Designing a nanobody against a Streptomyces tetratricopeptide repeat protein

The site on this Streptomyces tetratricopeptide repeat protein is a helical surface rich in glutamate and arginine, with alanines and leucines among them. A binder has to cover the nonpolar patches while compensating the charged groups for the water they lose. All structures and binding effects here are inferred by computation, not observed in experiments.

The target sequence is: METLRGAHDQLLARKDLRMAARVRVAIGAAHDHLGETDEAVRALREGAAALRDEEATHYEAQALVALADIQERAQGDPQEVRAHLERALEIYEAGGSPRAGELRERLTGGDDVTG

The starting nanobody is: QVQLVESGGGLVQAGGSLRLSCAASGFTISRFFVHWYRQAPGKEREWVAAISSSGNIKHYADSVKGRFTISRDNAKNTVYLQMNSLKPEDTAVYYCNVVDYLRPGGAKNYWGQGTQVTVSA

In silico complex, binder last:
């Protein structure tokens, strides 16, 4: 954990904001591995928001799916879980990713893309 | 102050139509999915429909597919639910919902006060 925090601080100081955001997601994954659910959720939310600000949408989608997985296990707010998965679906569909089909099945309401 | 205000509910006979609106103030909804939920008396709240930020992706619960259409006008900061071929089982209070997961300090889940839809047999 301390090594990841050190890397994050150095990347912020160098203004490498995309990599700093990716390290923030890794910090969240480390918290989840340690069973520190609230800290994991906080770090993943912050990382996903930073990735969106940097237009790093591929990494944003991955972070949002990871966040949704943790929140479902922890019985978090189902509206927030849905919001994360819907944003990830939007990203994967725009990029033509095969992962879009899995997210459509995971979301209630079946296959309904209207665009 | 963030506010979501639903309108357009009312009493209608089965087979009729209603158009609901959700107007946002103090918050720009254009970056987020907006959802419609409904809650019938004595039942849990159920998800009805969602629309993406651009309006290009729309999702519907199976119970309303083909009858309801969600749309948005981002210039008016408003989302709509066109409800056609209404059935008595559509009777509920209808809510719009937005989750601002980009908010510093943590996600904020916004709900409107709701608008009553009553469908008579």
């Amino acid at each position: 954990m301390e090594t990841l925090r050190g890397a994050h601080d150095q990347l912020l100081a160098r203004k490498d904001l995309r990599m700093a955001a990716r390290v923030r997601v890794a910090i969240g994954a480390a918290h989840d591995h340690l069973g520190e659910t609230d800290e994991a959720v906080r770090a993943l939310r912050e990382g996903a928001a930073a990735l969106r600000d940097e237009e790093a949408t591929h990494y944003e989608a991955q972070a949002l799916v990871a966040l949704a997985d943790i929140q479902e296990r922890a019985q978090g707010d189902p509206q927030e879980v849905r919001a994360h998965l819907e944003r990830a679906l939007e990203i994967y569909e725009a990029g033509g990713s095969p992962r879009a089909g899995e997210l459509r099945e995971r979301l209630t309401g079946g296959d309904d893309v209207t665009g | 102050q963030v506010q979501l205000v639903e309108s357009g509910g009312g009493l209608v006979q089965a087979g009729g139509s209603l158009r609901l609106s959700c107007a946002a103030s103090g918050f720009t909804i254009s970056r987020f999915f907006v959802h419609w939920y409904r809650q019938a008396p004595g039942k849990e709240r159920e998800w009805v429909a969602a629309i993406s930020s651009s309006g290009n992706i729309k999702h519907y619960a199976d119970s309303v597919k083909g009858r309801f259409t969600i749309s948005r006008d981002n210039a008016k900061n408003t989302v709509y639910l066109q409800m056609n071929s209404l059935k008595p089982e559509d009777t509920a209070v209808y809510y719009c919902n937005v989750v601002d997961y980009l908010r510093p300090g943590g996600a904020k889940n916004y709900w409107g006060q709701g608008t009553q839809v009553t469908v008579s047999a």

Residues are numbered sequentially along each chain, not by an antibody scheme. Initially, the binder's CDR1 reaches target R52, E86 and E90, CDR2 meets E90, and CDR3 lies across A49, R52 and the stretch from D77 to R87. Each mutant is made from the current lead, the best design so far.

1. Y101H, in CDR3, is predicted to boost binding greatly and becomes the current lead. The tyrosine packs against target A83, H84 and R87 and hydrogen-bonds to R52. Histidine keeps that packing, adds target L64, and bonds to H84 instead of R52. Next door, binder L102 trades target R52 for R45, A48 and L64. The smaller polar ring probably lets the loop seat more closely.

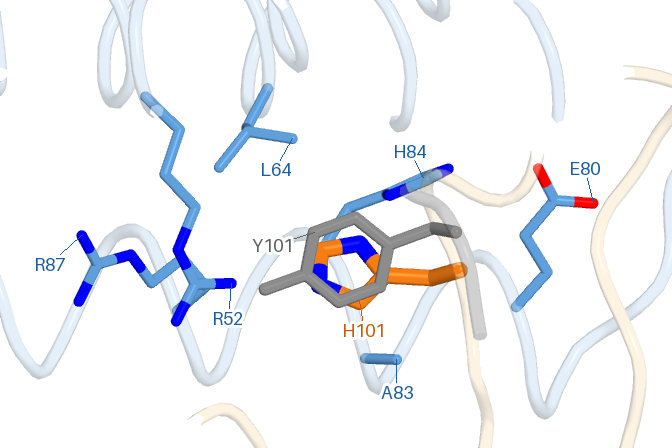
Y101H is shown with target R52, L64, H84 and R87, the old side chain in gray, the new one in orange and the target residues in blue. Each close-up shows one of several predicted models, with close polar atoms joined by dashes; a bond that most other predictions lack is treated as absent in the text.

2. S54Y, in CDR2, brings a predicted gain and is carried forward. The backbone hydrogen bond to target E90 stays, while the serine's side-chain bond gives way to a ring lying against E90 and A94. Covering more of the helix is a plausible benefit. Meanwhile, target R52 gains a hydrogen bond to binder H101 and loses its backbone bond and packing with binder R31.

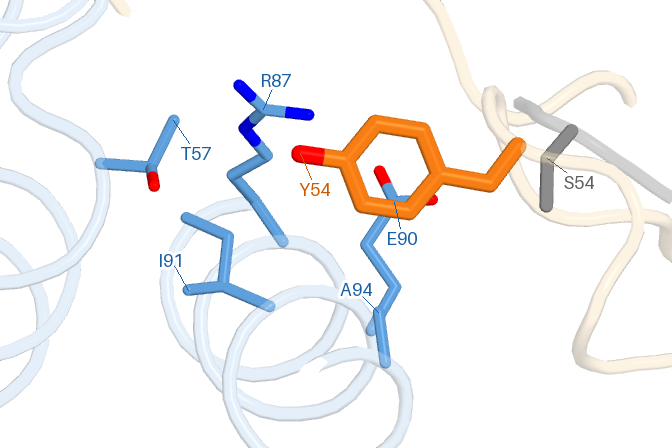
S54Y is shown with target R87, E90, I91 and A94.

3. F33Q+L102K, in CDR1 and CDR3, scores far below the current lead. Binder F33 normally rests on target E86 and E90, and L102 on the nonpolar A48, A49 and L64. The mutant cannot be placed reliably, so there are no new contacts to read. Replacing either hydrophobic side chain with a polar one could be responsible.

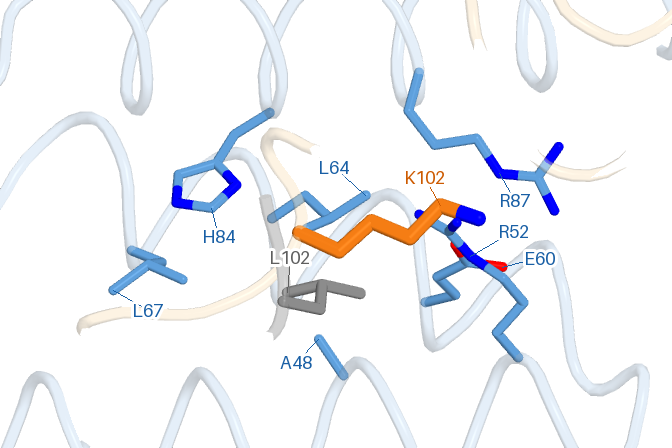
L102K is shown with the mutant laid onto the earlier design's pose, near target A48, R52 and L64.

4. G106Q, in CDR3, is predicted to diminish binding. The glycine only grazes target R45 and E80, and glutamine finds no stable partner. The nanobody shifts, gaining salt bridges elsewhere but losing the packing of binder I57 on target E93 and binder V99 on target A83. The loop may need glycine's small size or flexibility.

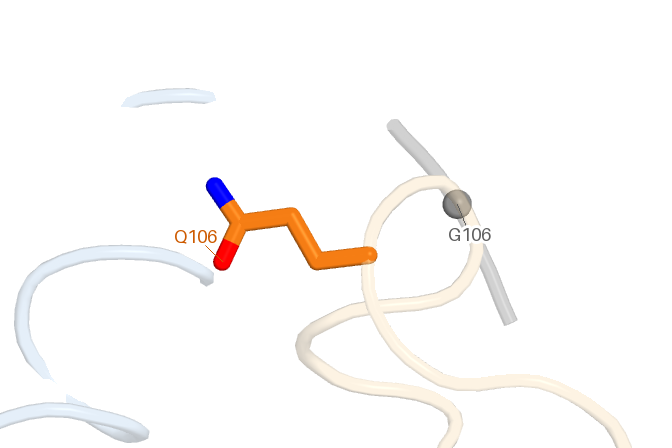
G106Q is shown with the old binder laid onto the new pose and no target residue close enough to draw.

5. R31K+H101M, in CDR1 and CDR3, gives a large predicted loss. Lysine leans on target R52 but lacks the arginine's salt bridge to D53. Methionine touches target E80, A83 and H84, giving up histidine's hydrogen bonds to R52 and H84 and its packing against L64 and R87. Both mutations remove polar interactions, and this mutant alone cannot divide the cost.

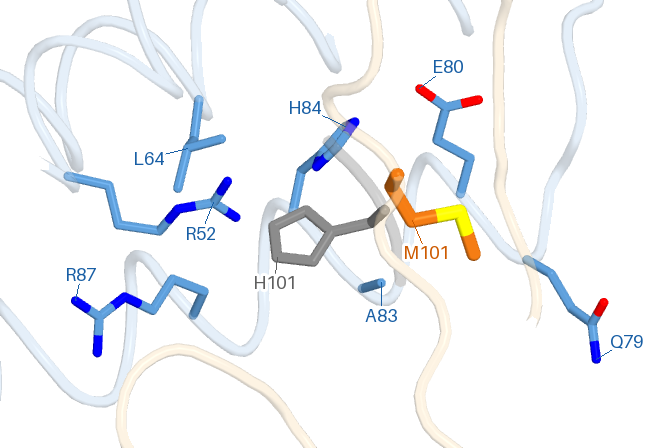
H101M is shown with target R52, E80, A83 and H84.

6. R103V, in CDR3, scores below the current lead. Either side chain merely brushes target R45, so direct contacts do not explain the result. The effect may travel through the loop: binder H101 loses its hydrogen bond to target R52, which now pairs with binder D100, and binder V99 leaves target A83.

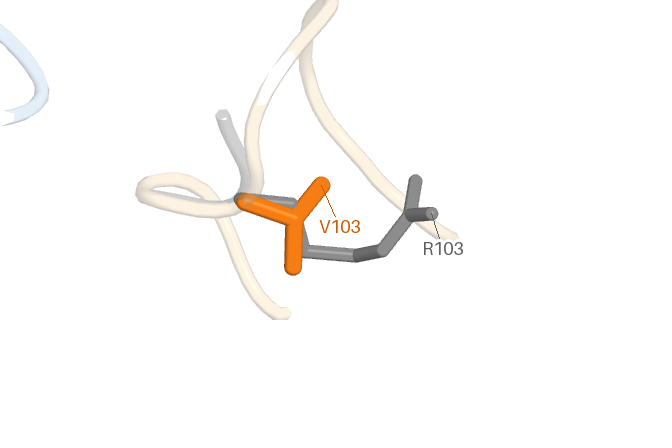
R103V is shown with no target residue near enough to draw.

7. F33Y, in CDR1, leaves predicted binding about unchanged and is not kept. Both rings lie against target E86 and E90, and the added hydroxyl picks up no new interaction.

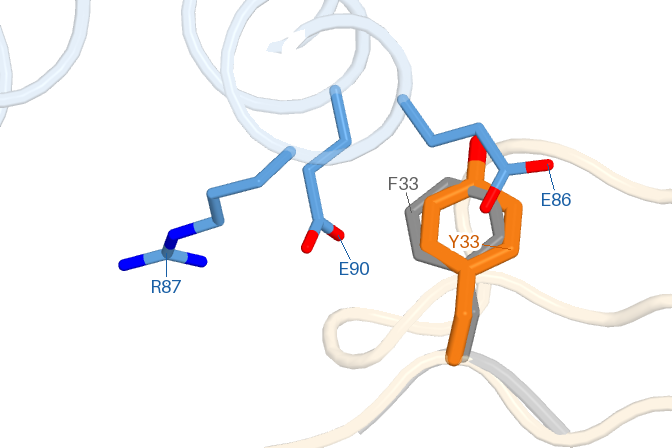
F33Y is shown with target E86, R87 and E90.

8. F33Y+H101Y is predicted to diminish binding sharply. Binder Y33 keeps target E86 but loses E90. Binder Y101 rests on target E80 and A83, without histidine's hydrogen bonds to R52 and H84. Since F33Y alone is neutral, the return to tyrosine at 101 is the likelier cause.

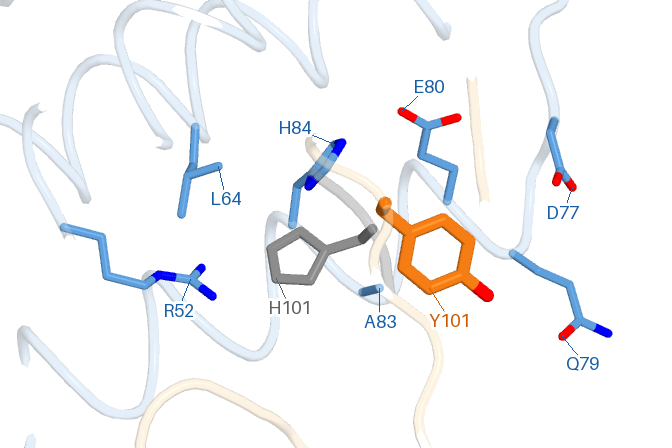
H101Y is shown with target R52, E80, A83 and H84.

9. I57L+N109S, in CDR2 and CDR3, scores above the current lead and replaces it. Leucine covers the same target residues as isoleucine, L89, E90 and E93, while serine gives up the asparagine's hydrogen bond to target Q79 and hardly reaches it. The contacts offer no clear reason for the gain, and neither mutation can be credited separately.

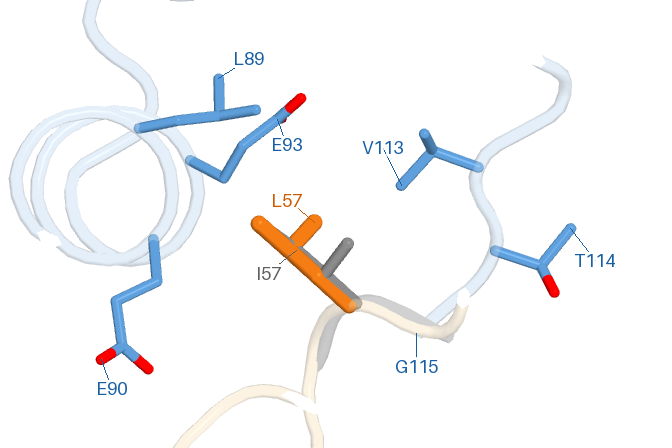
I57L is shown with target L89, E90 and E93.

10. R31K, in CDR1, scores level with the current lead and is not adopted. Lysine loses the salt bridge to target D53 but also eases away from the like-charged R52, so the effects may cancel. This suggests that H101M accounts for most of the loss in mutant 5, although the background differs.

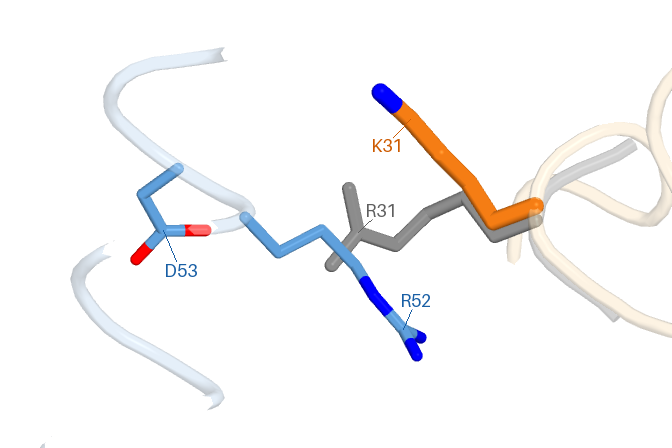
R31K is shown with target R52 and D53.

11. S53E, in CDR2, produces a large predicted loss. The serine hydrogen-bonds to target R87 and E90. Glutamate forms salt bridges with target R52 and R87, but it also puts a negative charge beside E90. The pose moves, and binder H101 loses its bond to R52. Repulsion and extra bulk apparently outweigh the new ion pairs.

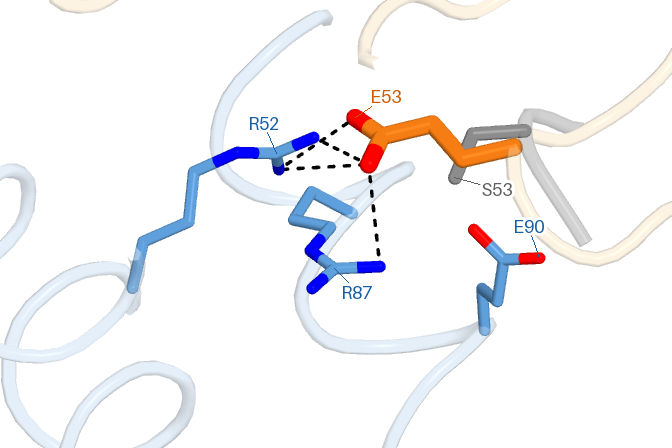
S53E is shown with target R52, R87 and E90.

12. F33N, in CDR1, is predicted to diminish binding. Asparagine makes a hydrogen bond to target E86 in place of the ring's packing across E86 and E90. With tyrosine tolerated here, the inference is that an aromatic face over the glutamates' carbon chains is worth more than a small polar partner.

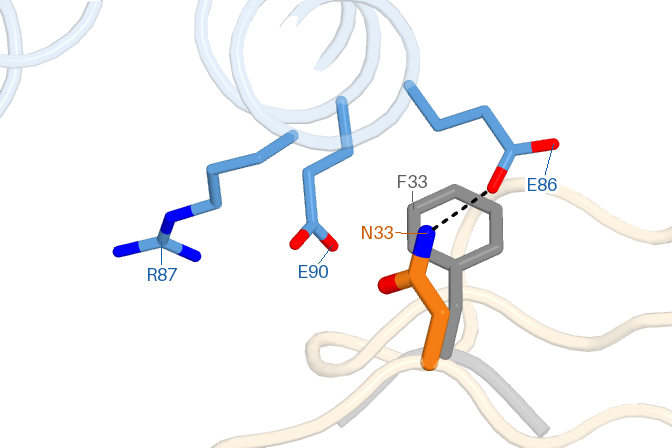
F33N is shown with target E86, R87 and E90.

13. V99M, in CDR3, makes no appreciable difference to predicted binding, so the current lead stands. Methionine is longer than valine, yet it touches the same target residues, Q79 and A83, and reaches nothing new.

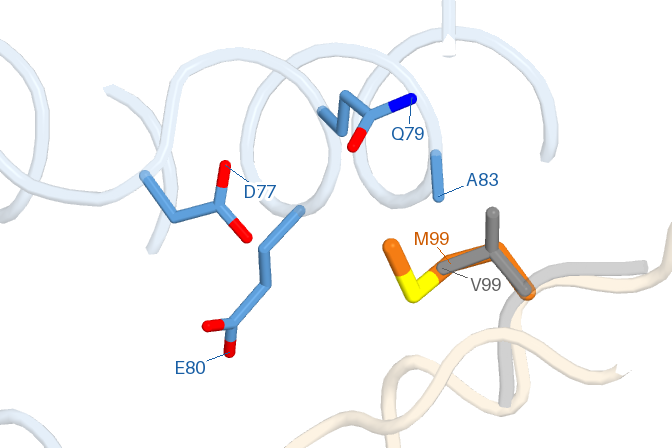
V99M is shown with target D77, Q79, E80 and A83.

14. H101Y, on its own, scores far below the current lead. Tyrosine still meets target A83 and H84, but loses the hydrogen bonds to R52 and H84 and the packing on L64 and R87. The nanobody shifts, and binder L57, V99 and L102 also shed contacts. This isolates the mutation suspected in mutant 8 and suggests that an aromatic ring alone is not enough here.

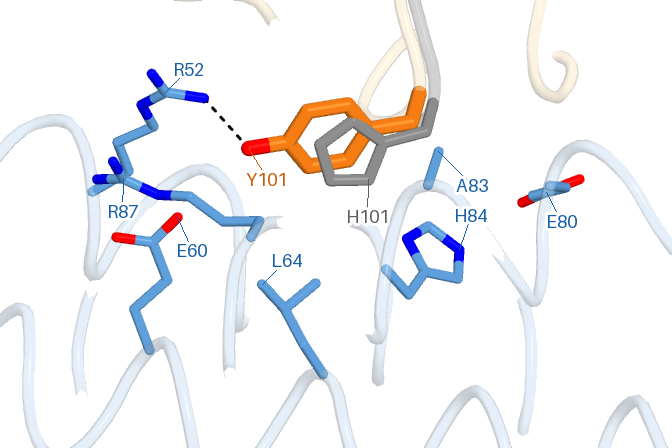
H101Y is shown with target R52, L64, A83, H84 and R87.

15. R31Q+H101Q, in CDR1 and CDR3, gives a predicted loss. Binder Q31 lacks the salt bridge to target D53. Binder Q101 hydrogen-bonds to target H84 and the backbone of A83, but no longer engages R52, L64 or R87. Keeping the H84 bond may be why the loss is milder than with methionine or tyrosine, though the paired mutation clouds the comparison.

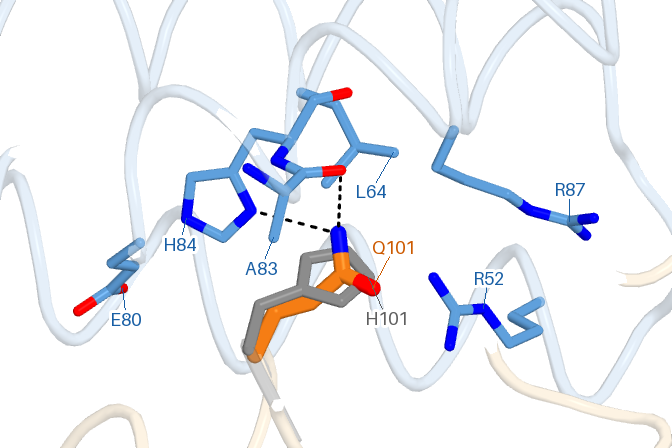
H101Q is shown with target R52, A83, H84 and R87.

16. L57Y, in CDR2, is predicted to diminish binding greatly. Leucine spans target L89, E90 and E93, whereas tyrosine holds only L89. Binder S53 also loses its hydrogen bond to target R87, and new contacts in the other loops do not compensate. The larger, rigid ring probably fits poorly where both leucine and isoleucine can sit.

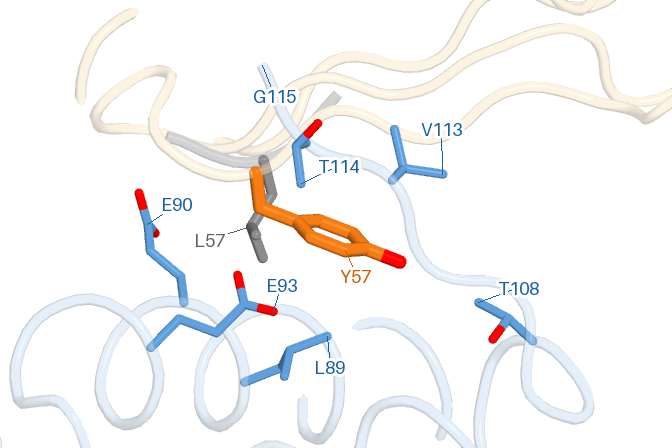
L57Y is shown with target L89, E90, E93 and T114.

17. V99F, in CDR3, is predicted to boost binding and is kept. Phenylalanine retains target Q79 and A83 and adds E80. Elsewhere, binder R31 and F33 gain packing on target R52 and R87 respectively, while binder L57 loses target E93 and binder H101 loses target L64. Since methionine is neutral here, a broad, flat ring seems to matter more than length.

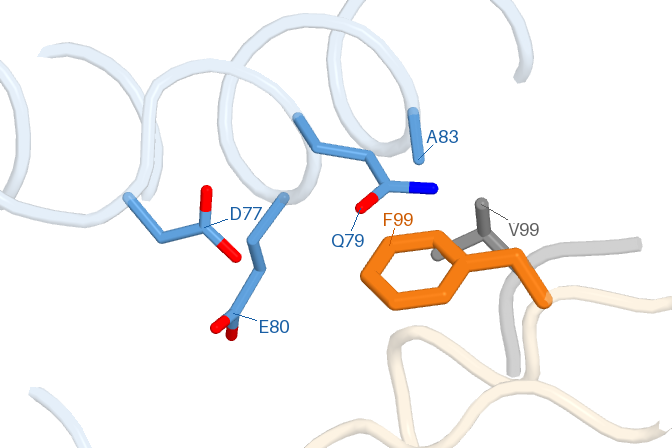
V99F is shown with target D77, Q79, E80 and A83.

The best design overall is mutant 17, which carries S54Y+I57L+V99F+Y101H+N109S. It scores far above the starting nanobody, and its interface is modelled with confidence.

Its sequence is: QVQLVESGGGLVQAGGSLRLSCAASGFTISRFFVHWYRQAPGKEREWVAAISSYGNLKHYADSVKGRFTISRDNAKNTVYLQMNSLKPEDTAVYYCNVFDHLRPGGAKSYWGQGTQVTVSA

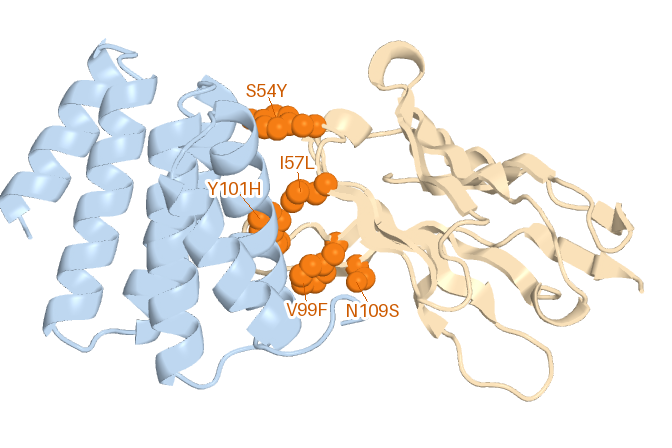
The whole final complex is shown with the target in pale blue, the binder in pale orange and the side chains that differ from the start as orange spheres.

The predictions favor a binder that engages this target through CDR3 around H84 and through CDR1 and CDR2 around E90. The clearest preference is histidine at binder position 101, a compact ring that hydrogen-bonds to target R52 and H84 while packing against A83 and R87. Phenylalanine at 99 covers target Q79, E80 and A83. Binder L102 occupies the nonpolar patch of target A48, A49 and L64, though it is never tested alone.

Around target E90, the predictions favor aromatic rings at binder positions 33 and 54, a small hydrogen-bonding serine at 53, and a branched aliphatic side chain at 57. They argue against glutamate at 53, tyrosine at 57 or 101, and a small polar residue at 33. They also favor leaving binder R103 and G106 in place, although these scarcely contact the target. Charged as this surface is, close-fitting side chains and well-placed hydrogen bonds are predicted to serve a binder better than added salt bridges.